The surface covered by this nanobody is a largely hydrophobic, helical patch on Dps, the bacterial DNA starvation/stationary phase protection protein. Proline and phenylalanine rings lie there alongside leucine, threonine and histidine side chains.

Target sequence: MTRATVKSSVPNVAVRTSTPSALNETSRERIVAALNERLAEGIDLHSQVKVAHWNVKGPGFPTLHPLFETFATALAQWNDELAERAVILGGTACGTTRIAARTSRLAELPLEVQRDVELAELLIARFDAFSEGLRDTRLMAEESGDIDTADLLTGILQQHEKHGWFLRATLGV

Starting nanobody: EVQLVESGGGLVQAGGSLRLSCVASGITIDNRWLAWYRQPPGNERDWVATIRLGETYYADSVKGRFTVSRDNAKNTLYLQMNSLEPEDTATYYCWDYSNLIWGQGTLVTVSS

The predicted pose of the binder on its target:
């Protein structure tokens, strides 16, 4: 048995040795594990943004309700991109809700907080945590020589930071 | 490239009416969250109205006087403004939530 072991909060995601790639097996396994951690956070954040979209109340509803839908739509697309990159590298996309629940490092969204400003502030904190994870994975990909994964993450990060900026601007912060 | 272009602004006396248009290009508007905002002179942009499909929402200050609508065939968003008051004086902007873009604005001046 020639299986490499990668320590991660997601399931052990050995990569196929027959996958065409310029990266060695160990590097691909590290990157796949990190991509699955971001996928878990992306799935979690998508759910939290949808919950906020459904529950938001207050004078900001006509603004925040559609803005949260835009954010959720983008997260769904980014989750697809994260998952597929992991598979392209020879790994498995680990994106079921139970995996996301035990793997995501994002704080739980308190369901009783429904006022527009407070709810948006909670999402800002989660956006920042997701951005930090994306930056960490990008650094790992760069250090491993996986520039294509780093480029993917840069694109996601730039758009996610723009969404965070618009959310802050909407609140006046 | 997505672009929103407003038109229909102008000078009108209090109690009058105007219809603003926002022509979109680079997107189709029929399934999108679109909005009108306005910026009174020397003030921040204020939300006016939002539309998606059959759902419309209005700021309290314009409810009953303004109607947002769309014509999918012309890819155009409208704002019908009735019973205009001097407080409605502002530059009016079209907004697309999906692409997070503004139009250039059209000035409405309501004289007393």
């Amino acid at each position: 048995m020639t299986r490499a072991t990668v320590k991660s909060s997601v399931p052990n995601v050995a990569v196929r040795t027959s996958t065409p790639s310029a990266l060695n097996e160990t590097s691909r396994e590290r990157i796949v594990a990190a991509l699955n951690e971001r996928l878990a956070e992306g799935i979690d954040l998508h759910s939290q943004v949808k919950v906020a979209h459904w529950n938001v109340k207050g004078p900001g509803f006509p603004t925040l309700h559609p803005l949260f839908e835009t954010f959720a739509t983008a997260l769904a697309q980014w989750n697809d991109e994260l998952a597929e990159r992991a598979v392209i590298l020879g790994g498995t996309a680990c994106g079921t809700t139970r995996i996301a629940a035990r793997t995501s490092r994002l704080a739980e969204l308190p369901l009783e907080v429904q006022r527009d400003v407070e709810l948006a502030e909670l999402l800002i904190a989660r956006f920042d945590a997701f951005s930090e994870g994306l930056r960490d994975t990008r650094l790992m990909a760069e250090e491993s020589g996986d520039i294509d994964t780093a480029d993917l993450l840069t694109g996601i990060l730039q758009q996610h930071e723009k969404h965070g900026w618009f959310l802050r601007a909407t609140l006046g912060v | 490239e997505v672009q929103l272009v407003e038109s229909g602004g102008g000078l009108v006396q209090a109690g009058g009416s105007l219809r603003l248009s926002c022509v979109a290009s680079g997107i189709t508007i029929d399934n999108r969250w679109l909005a009108w905002y306005r910026q009174p002179p020397g003030n921040e942009r204020d939300w006016v109205a939002t539309i998606r499909l059959g759902e419309t929402y209005y700021a309290d200050s314009v409810k009953g006087r303004f109607t947002v609508s769309r014509d999918n065939a012309k890819n155009t968003l409208y704002l019908q403004m009735n019973s205009l008051e001097p407080e409605d004086t502002a530059t009016y902007y079209c907004w697309d939530y999906s692409n997070l873009i503004w139009g250039q604005g059209t000035l409405v001046t309501v004289s007393s």

Numbering runs sequentially along each chain and follows no antibody scheme. All structures and effects on binding described here come from computation, and none has been measured. Each trial edits the current lead, initially the starting nanobody, and is compared with it.

Trial 1, T50S in CDR2, is predicted to bind more weakly. The binder's Thr50 hydrogen-bonds to the backbone of target Pro62, while the serine variant cannot be placed reliably. Serine keeps the hydroxyl, so threonine's methyl group may help to orient it.

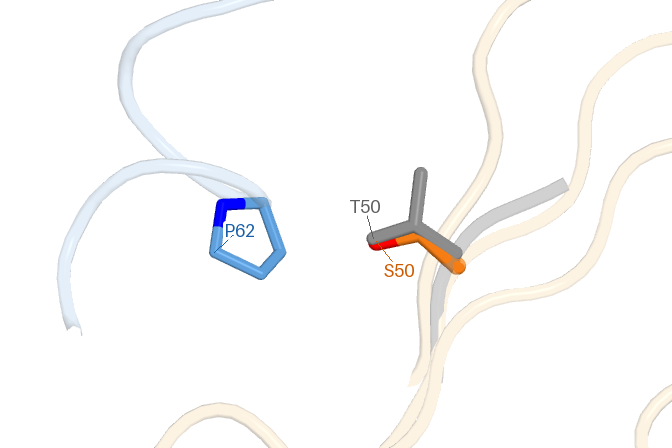
T50S beside target Pro62, with the old side chain in gray, the new one in orange and the target in blue. Only one of the repeated predictions is pictured each time, with dashes for its possible hydrogen bonds; the discussion ignores those that don't recur across predictions.

In trial 2, L100V in CDR3, computed binding goes down sharply. The binder's Leu100 rests against target Phe166, and with valine no dependable pose emerges. Valine is also hydrophobic but is a carbon shorter, so it may fall short of the ring.

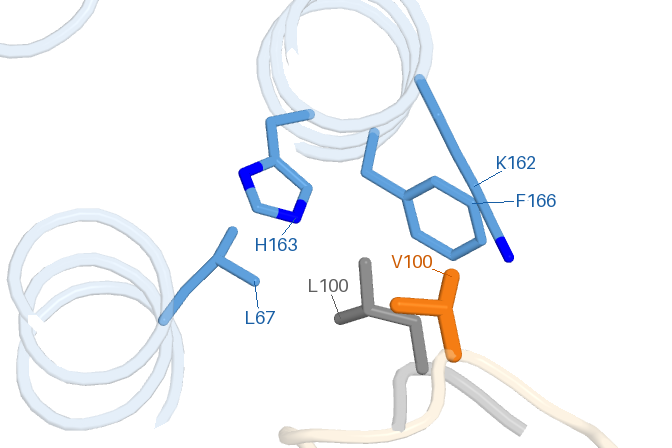
L100V overlaid on the earlier pose, near target Leu67, His163 and Phe166.

Trial 3, L100R, is expected to reduce affinity greatly. The variant's position on the target is uncertain. Arginine has ample length, but it would bring a charge to the nonpolar contact with target Phe166, close to the target's similarly charged Lys162.

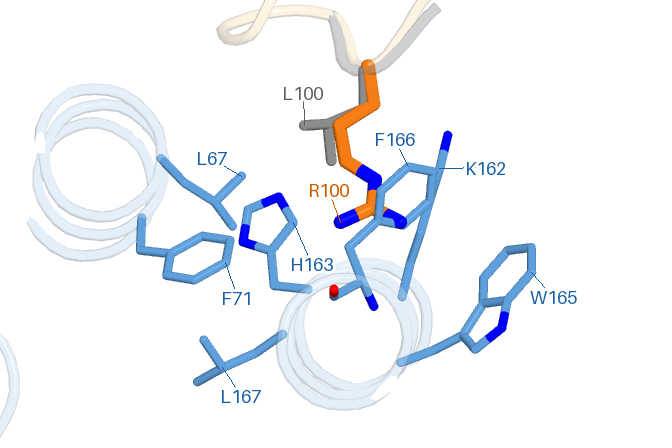
L100R overlaid on the earlier pose, among target Phe71, Lys162, Trp165 and Phe166.

With L100N, trial 4 is predicted to bind far more weakly, and the new contacts cannot be assigned. Asparagine is about the size of leucine, which suggests that its polar amide is a poor partner for target Phe166.

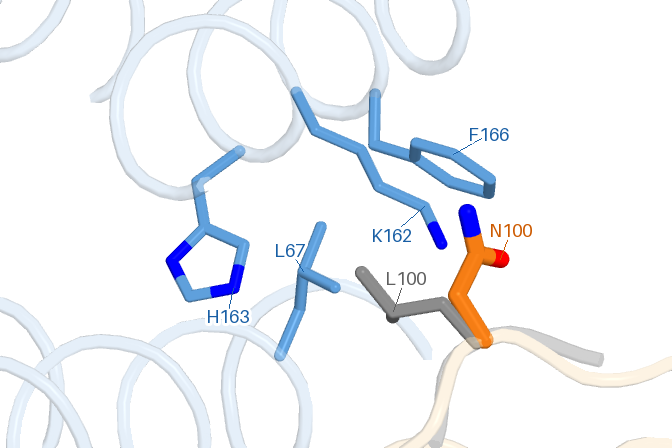
L100N in the earlier pose, with target Leu67, Lys162, His163 and Phe166.

Trial 5 combines Y57D+Y97R, and computed binding falls steeply. In the current lead, Tyr57 of CDR2 lies on target Phe61 and Pro62. Tyr97 of CDR3 covers target Thr63, Pro66 and Leu67, and its backbone hydrogen-bonds to target Thr70. The variant has no trustworthy pose. Exchanging two rings for charges probably sacrifices nonpolar packing, though the two effects cannot be separated.

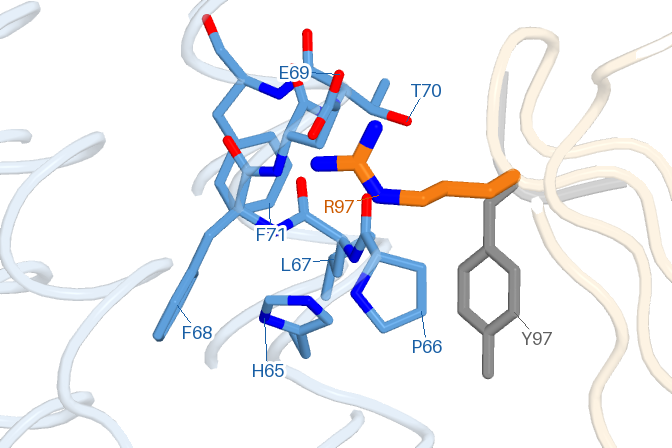
Y97R superimposed on the earlier pose, along target His65 to Phe71.

Trial 6 makes L100S, which is expected to reduce affinity by a wide margin. The complex is too uncertain to read, but serine is both short and polar, so it probably preserves little of leucine's contact with target Phe166.

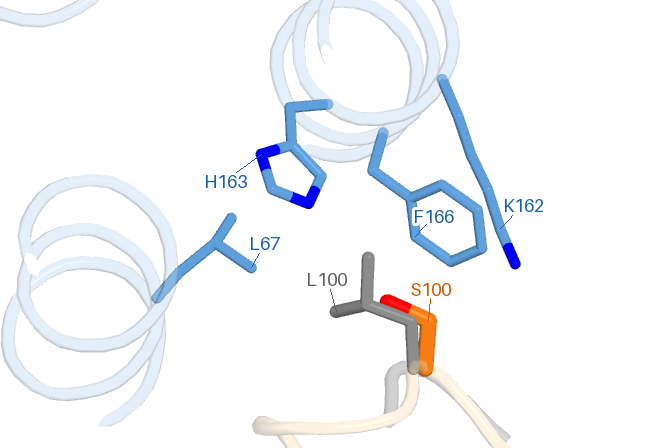
L100S set into the earlier pose, near target Leu67, His163 and Phe166.

Trial 7, W33L in CDR1, is predicted to bind much more weakly. The binder's Trp33 spans target His65 and Pro66, whereas the leucine variant finds no convincing placement. Hydrophobicity alone seems insufficient here, perhaps because these two target rings call for a broad, flat partner.

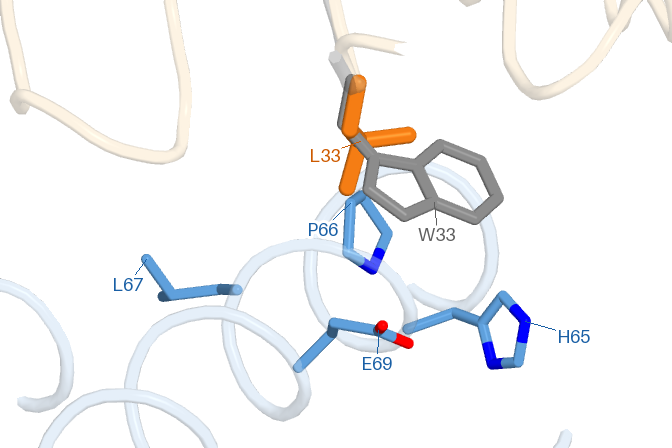
W33L overlaid on the earlier pose, facing target His65, Pro66 and Glu69.

For T50Y, in trial 8, computed binding goes down. Without a reliable pose, the fate of the hydrogen bond to target Pro62 is unknown. Tyrosine carries its hydroxyl much farther out than threonine does and may be too bulky for the site.

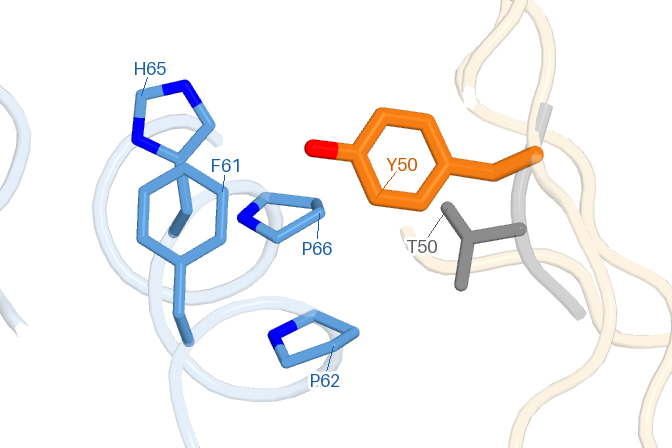
T50Y with target Phe61, Pro62, His65 and Pro66.

Trial 9, S98A+L100M in CDR3, is predicted to bind more tightly and becomes the current lead. Binder residue 98 only grazes target Thr70, whether serine or alanine. Met100 keeps leucine's contact with target Phe166 and also reaches target Thr70 and His163. In the binder's framework, Trp47 gains a contact with target Thr63, while Tyr37 loses its hydrogen bond to that residue. Methionine's long, flexible, nonpolar chain is a plausible source of the gain, but neither edit is tested alone.

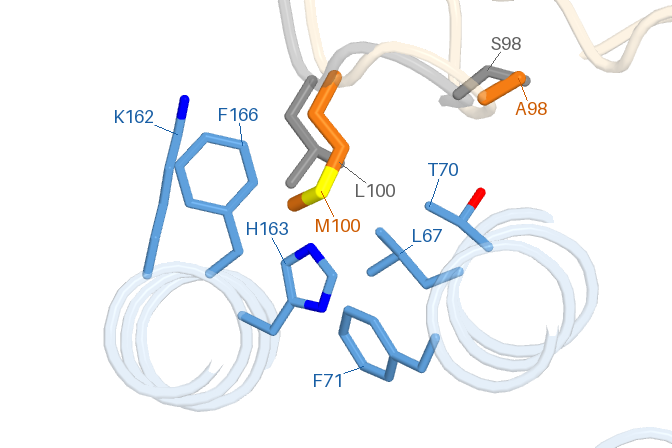
S98A+L100M among target Leu67, Thr70, His163 and Phe166.

Trial 10 applies Y97H to this new lead and is expected to reduce affinity severely. Tyrosine's contacts with target Thr63, Pro66 and Leu67 give way to an uncertain pose. Histidine is aromatic but smaller and more polar, so it may cover this stretch poorly.

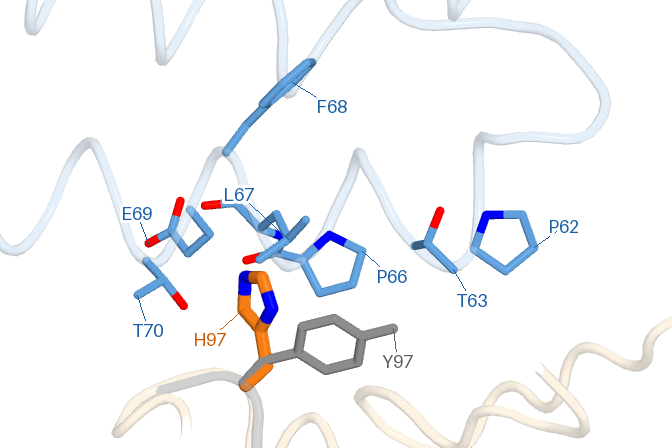
Y97H placed on the earlier pose, beside target Thr63, Pro66, Leu67 and Thr70.

In trial 11, Y97I, computed binding drops a long way, and no contacts can be trusted. Isoleucine is nonpolar, but its branched shape probably cannot replace a flat ring across target Pro66 and Leu67.

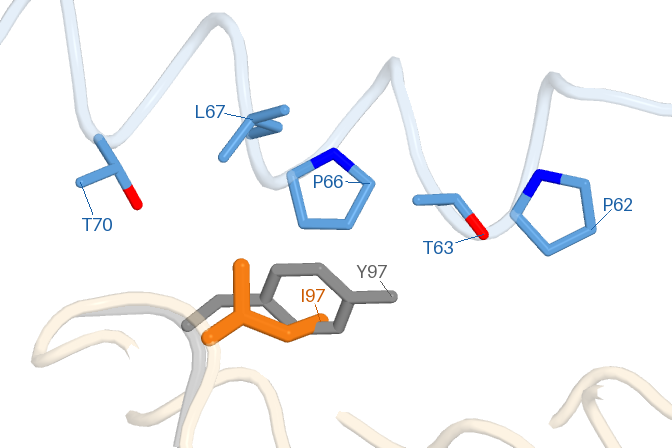
Y97I near target Thr63, Pro66, Leu67 and Thr70.

Trial 12, Y57W, is expected to enhance affinity, and the edit joins the current lead. The binder's Trp57 touches target Phe61 and Pro62, just as tyrosine does. The unchanged partners leave the gain unexplained, although the larger indole may cover them more fully.

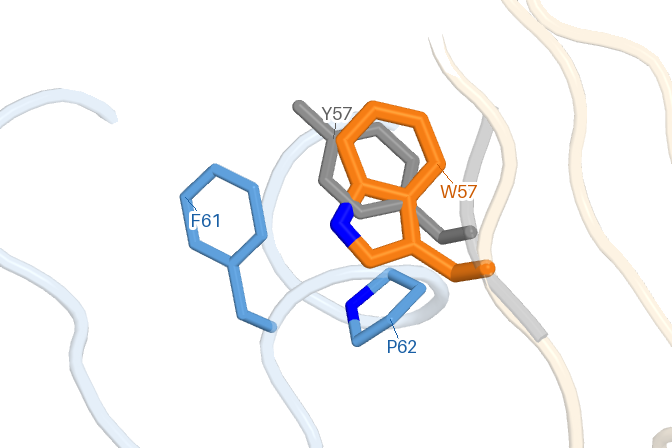
Y57W against target Phe61 and Pro62.

With Y97P, trial 13 is predicted to bind far more weakly. The variant has no well-defined placement. Proline removes the aromatic ring and the backbone NH and constrains the loop, which could disturb both the packing and the backbone hydrogen bond to target Thr70.

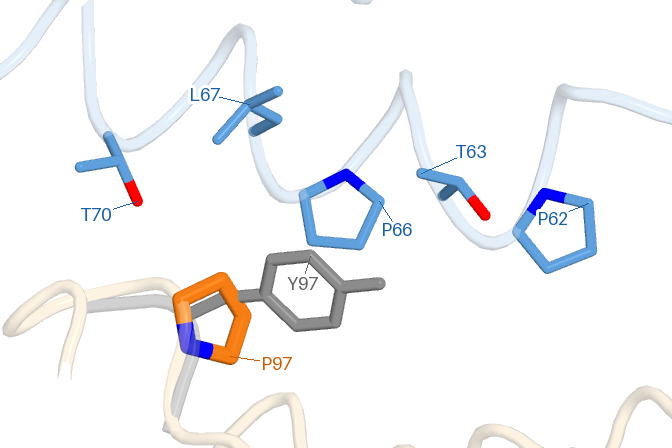
Y97P with target Pro62, Thr63, Pro66, Leu67 and Thr70.

Trial 14 pairs W33Y+M100L, and computed binding goes down. The binder's Tyr33 still meets target His65 and Pro66, adding a hydrogen bond to that histidine and a contact with target Glu69. Its Leu100 keeps target Phe166 but trades target Thr70 and His163 for Lys162. Elsewhere in the binder, Trp47 leaves target Thr63, and Thr50 loses its hydrogen bond to target Pro62. The new contacts apparently fail to offset the lost ones, though either edit could be responsible. The current lead keeps Trp33 and Met100.

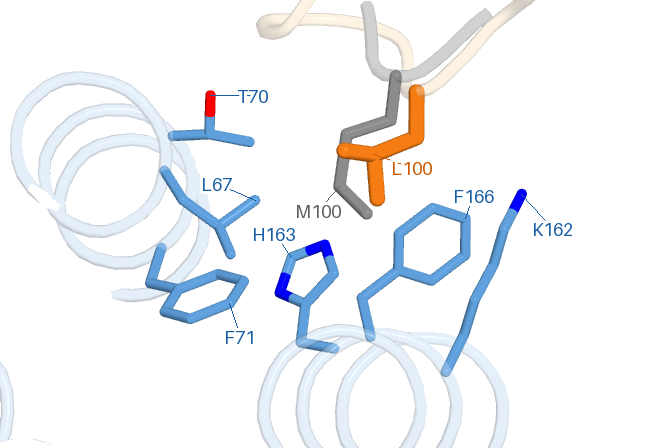
M100L among target Thr70, Lys162, His163 and Phe166.

Trial 15, T50D, is expected to reduce affinity heavily, and the binding geometry is unresolved. Charged aspartate cannot donate a hydrogen bond to the backbone carbonyl of target Pro62 as threonine can, and burying it would probably be costly.

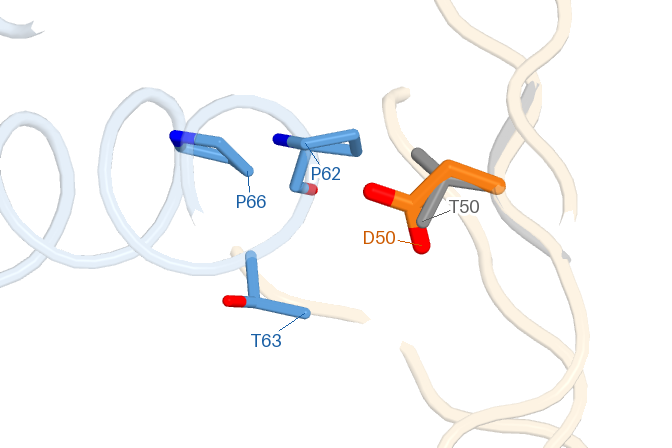
T50D superimposed on the earlier pose, near target Pro62, Thr63 and Pro66.

In trial 16, Y97F, computed binding goes up, and the edit is carried forward. The binder's Phe97 retains the contacts with target Thr63, Pro66 and Leu67. The hydrogen bond to target Thr70 also survives, since it comes from the binder's backbone. These contacts do not explain the gain, but removing a hydroxyl with no apparent partner may make the ring easier to bury.

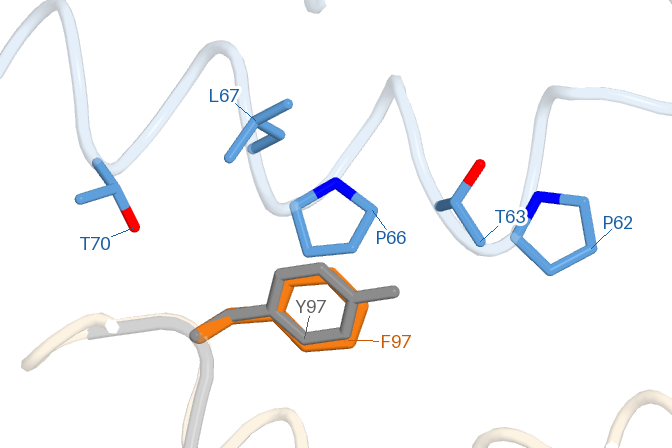
Y97F beside target Thr63, Pro66, Leu67 and Thr70.

Trial 17, W33Y+W57Y, is predicted to bind much more weakly. In the current lead, Trp33 covers target His65 and Pro66, and Trp57 covers target Phe61 and Pro62. The variant cannot be positioned with confidence. W57Y undoes the favorable edit of trial 12, and shrinking both rings may remove too much contact surface, though the share due to W33Y is unknown.

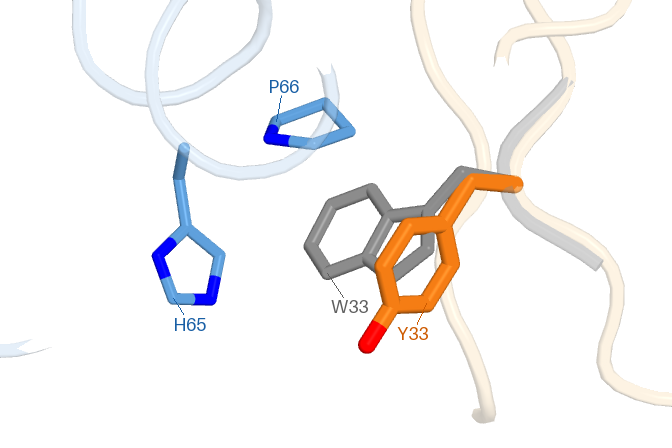
W33Y overlaid on the earlier pose, facing target His65 and Pro66.

The best design overall comes from trial 16. It carries Y57W+Y97F+S98A+L100M, has a confidently modelled interface and is predicted to bind far more tightly than the starting nanobody.

Final sequence: EVQLVESGGGLVQAGGSLRLSCVASGITIDNRWLAWYRQPPGNERDWVATIRLGETWYADSVKGRFTVSRDNAKNTLYLQMNSLEPEDTATYYCWDFANMIWGQGTLVTVSS

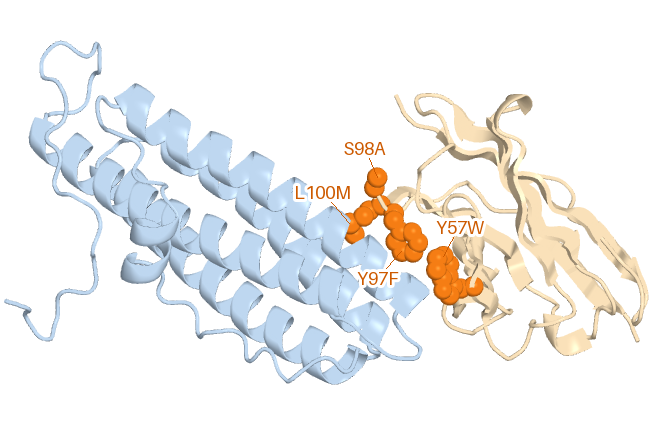
The whole final complex, with Dps in pale blue, the nanobody in pale orange and the side chains changed by Y57W+Y97F+S98A+L100M as orange spheres.

On this face of Dps, the predictions favor broad aromatic side chains over the helical stretch from target Phe61 to Leu67. The preferred binder residues are Trp57 on target Phe61 and Pro62, Trp33 on target His65 and Pro66, and Phe97 on target Thr63, Pro66 and Leu67. Framework Trp47 adds contact with target Pro62 and Thr63. Hydrogen bonds accompany this packing, linking binder Thr50 to the backbone of target Pro62 and the backbone of binder Phe97 to target Thr70.

Around target Phe166, the predictions favor a long, uncharged, nonpolar side chain at binder position 100. Methionine, introduced together with Ala98, also reaches target Leu67, Thr70 and His163 in the final model, while the binder's Trp95 and Trp102 lie against Phe166. The substitutions to avoid in the binder are short, polar or charged residues at 100, histidine or nonaromatic residues at 97, side chains smaller than tryptophan at 33 and 57, and serine, tyrosine or aspartate in place of Thr50.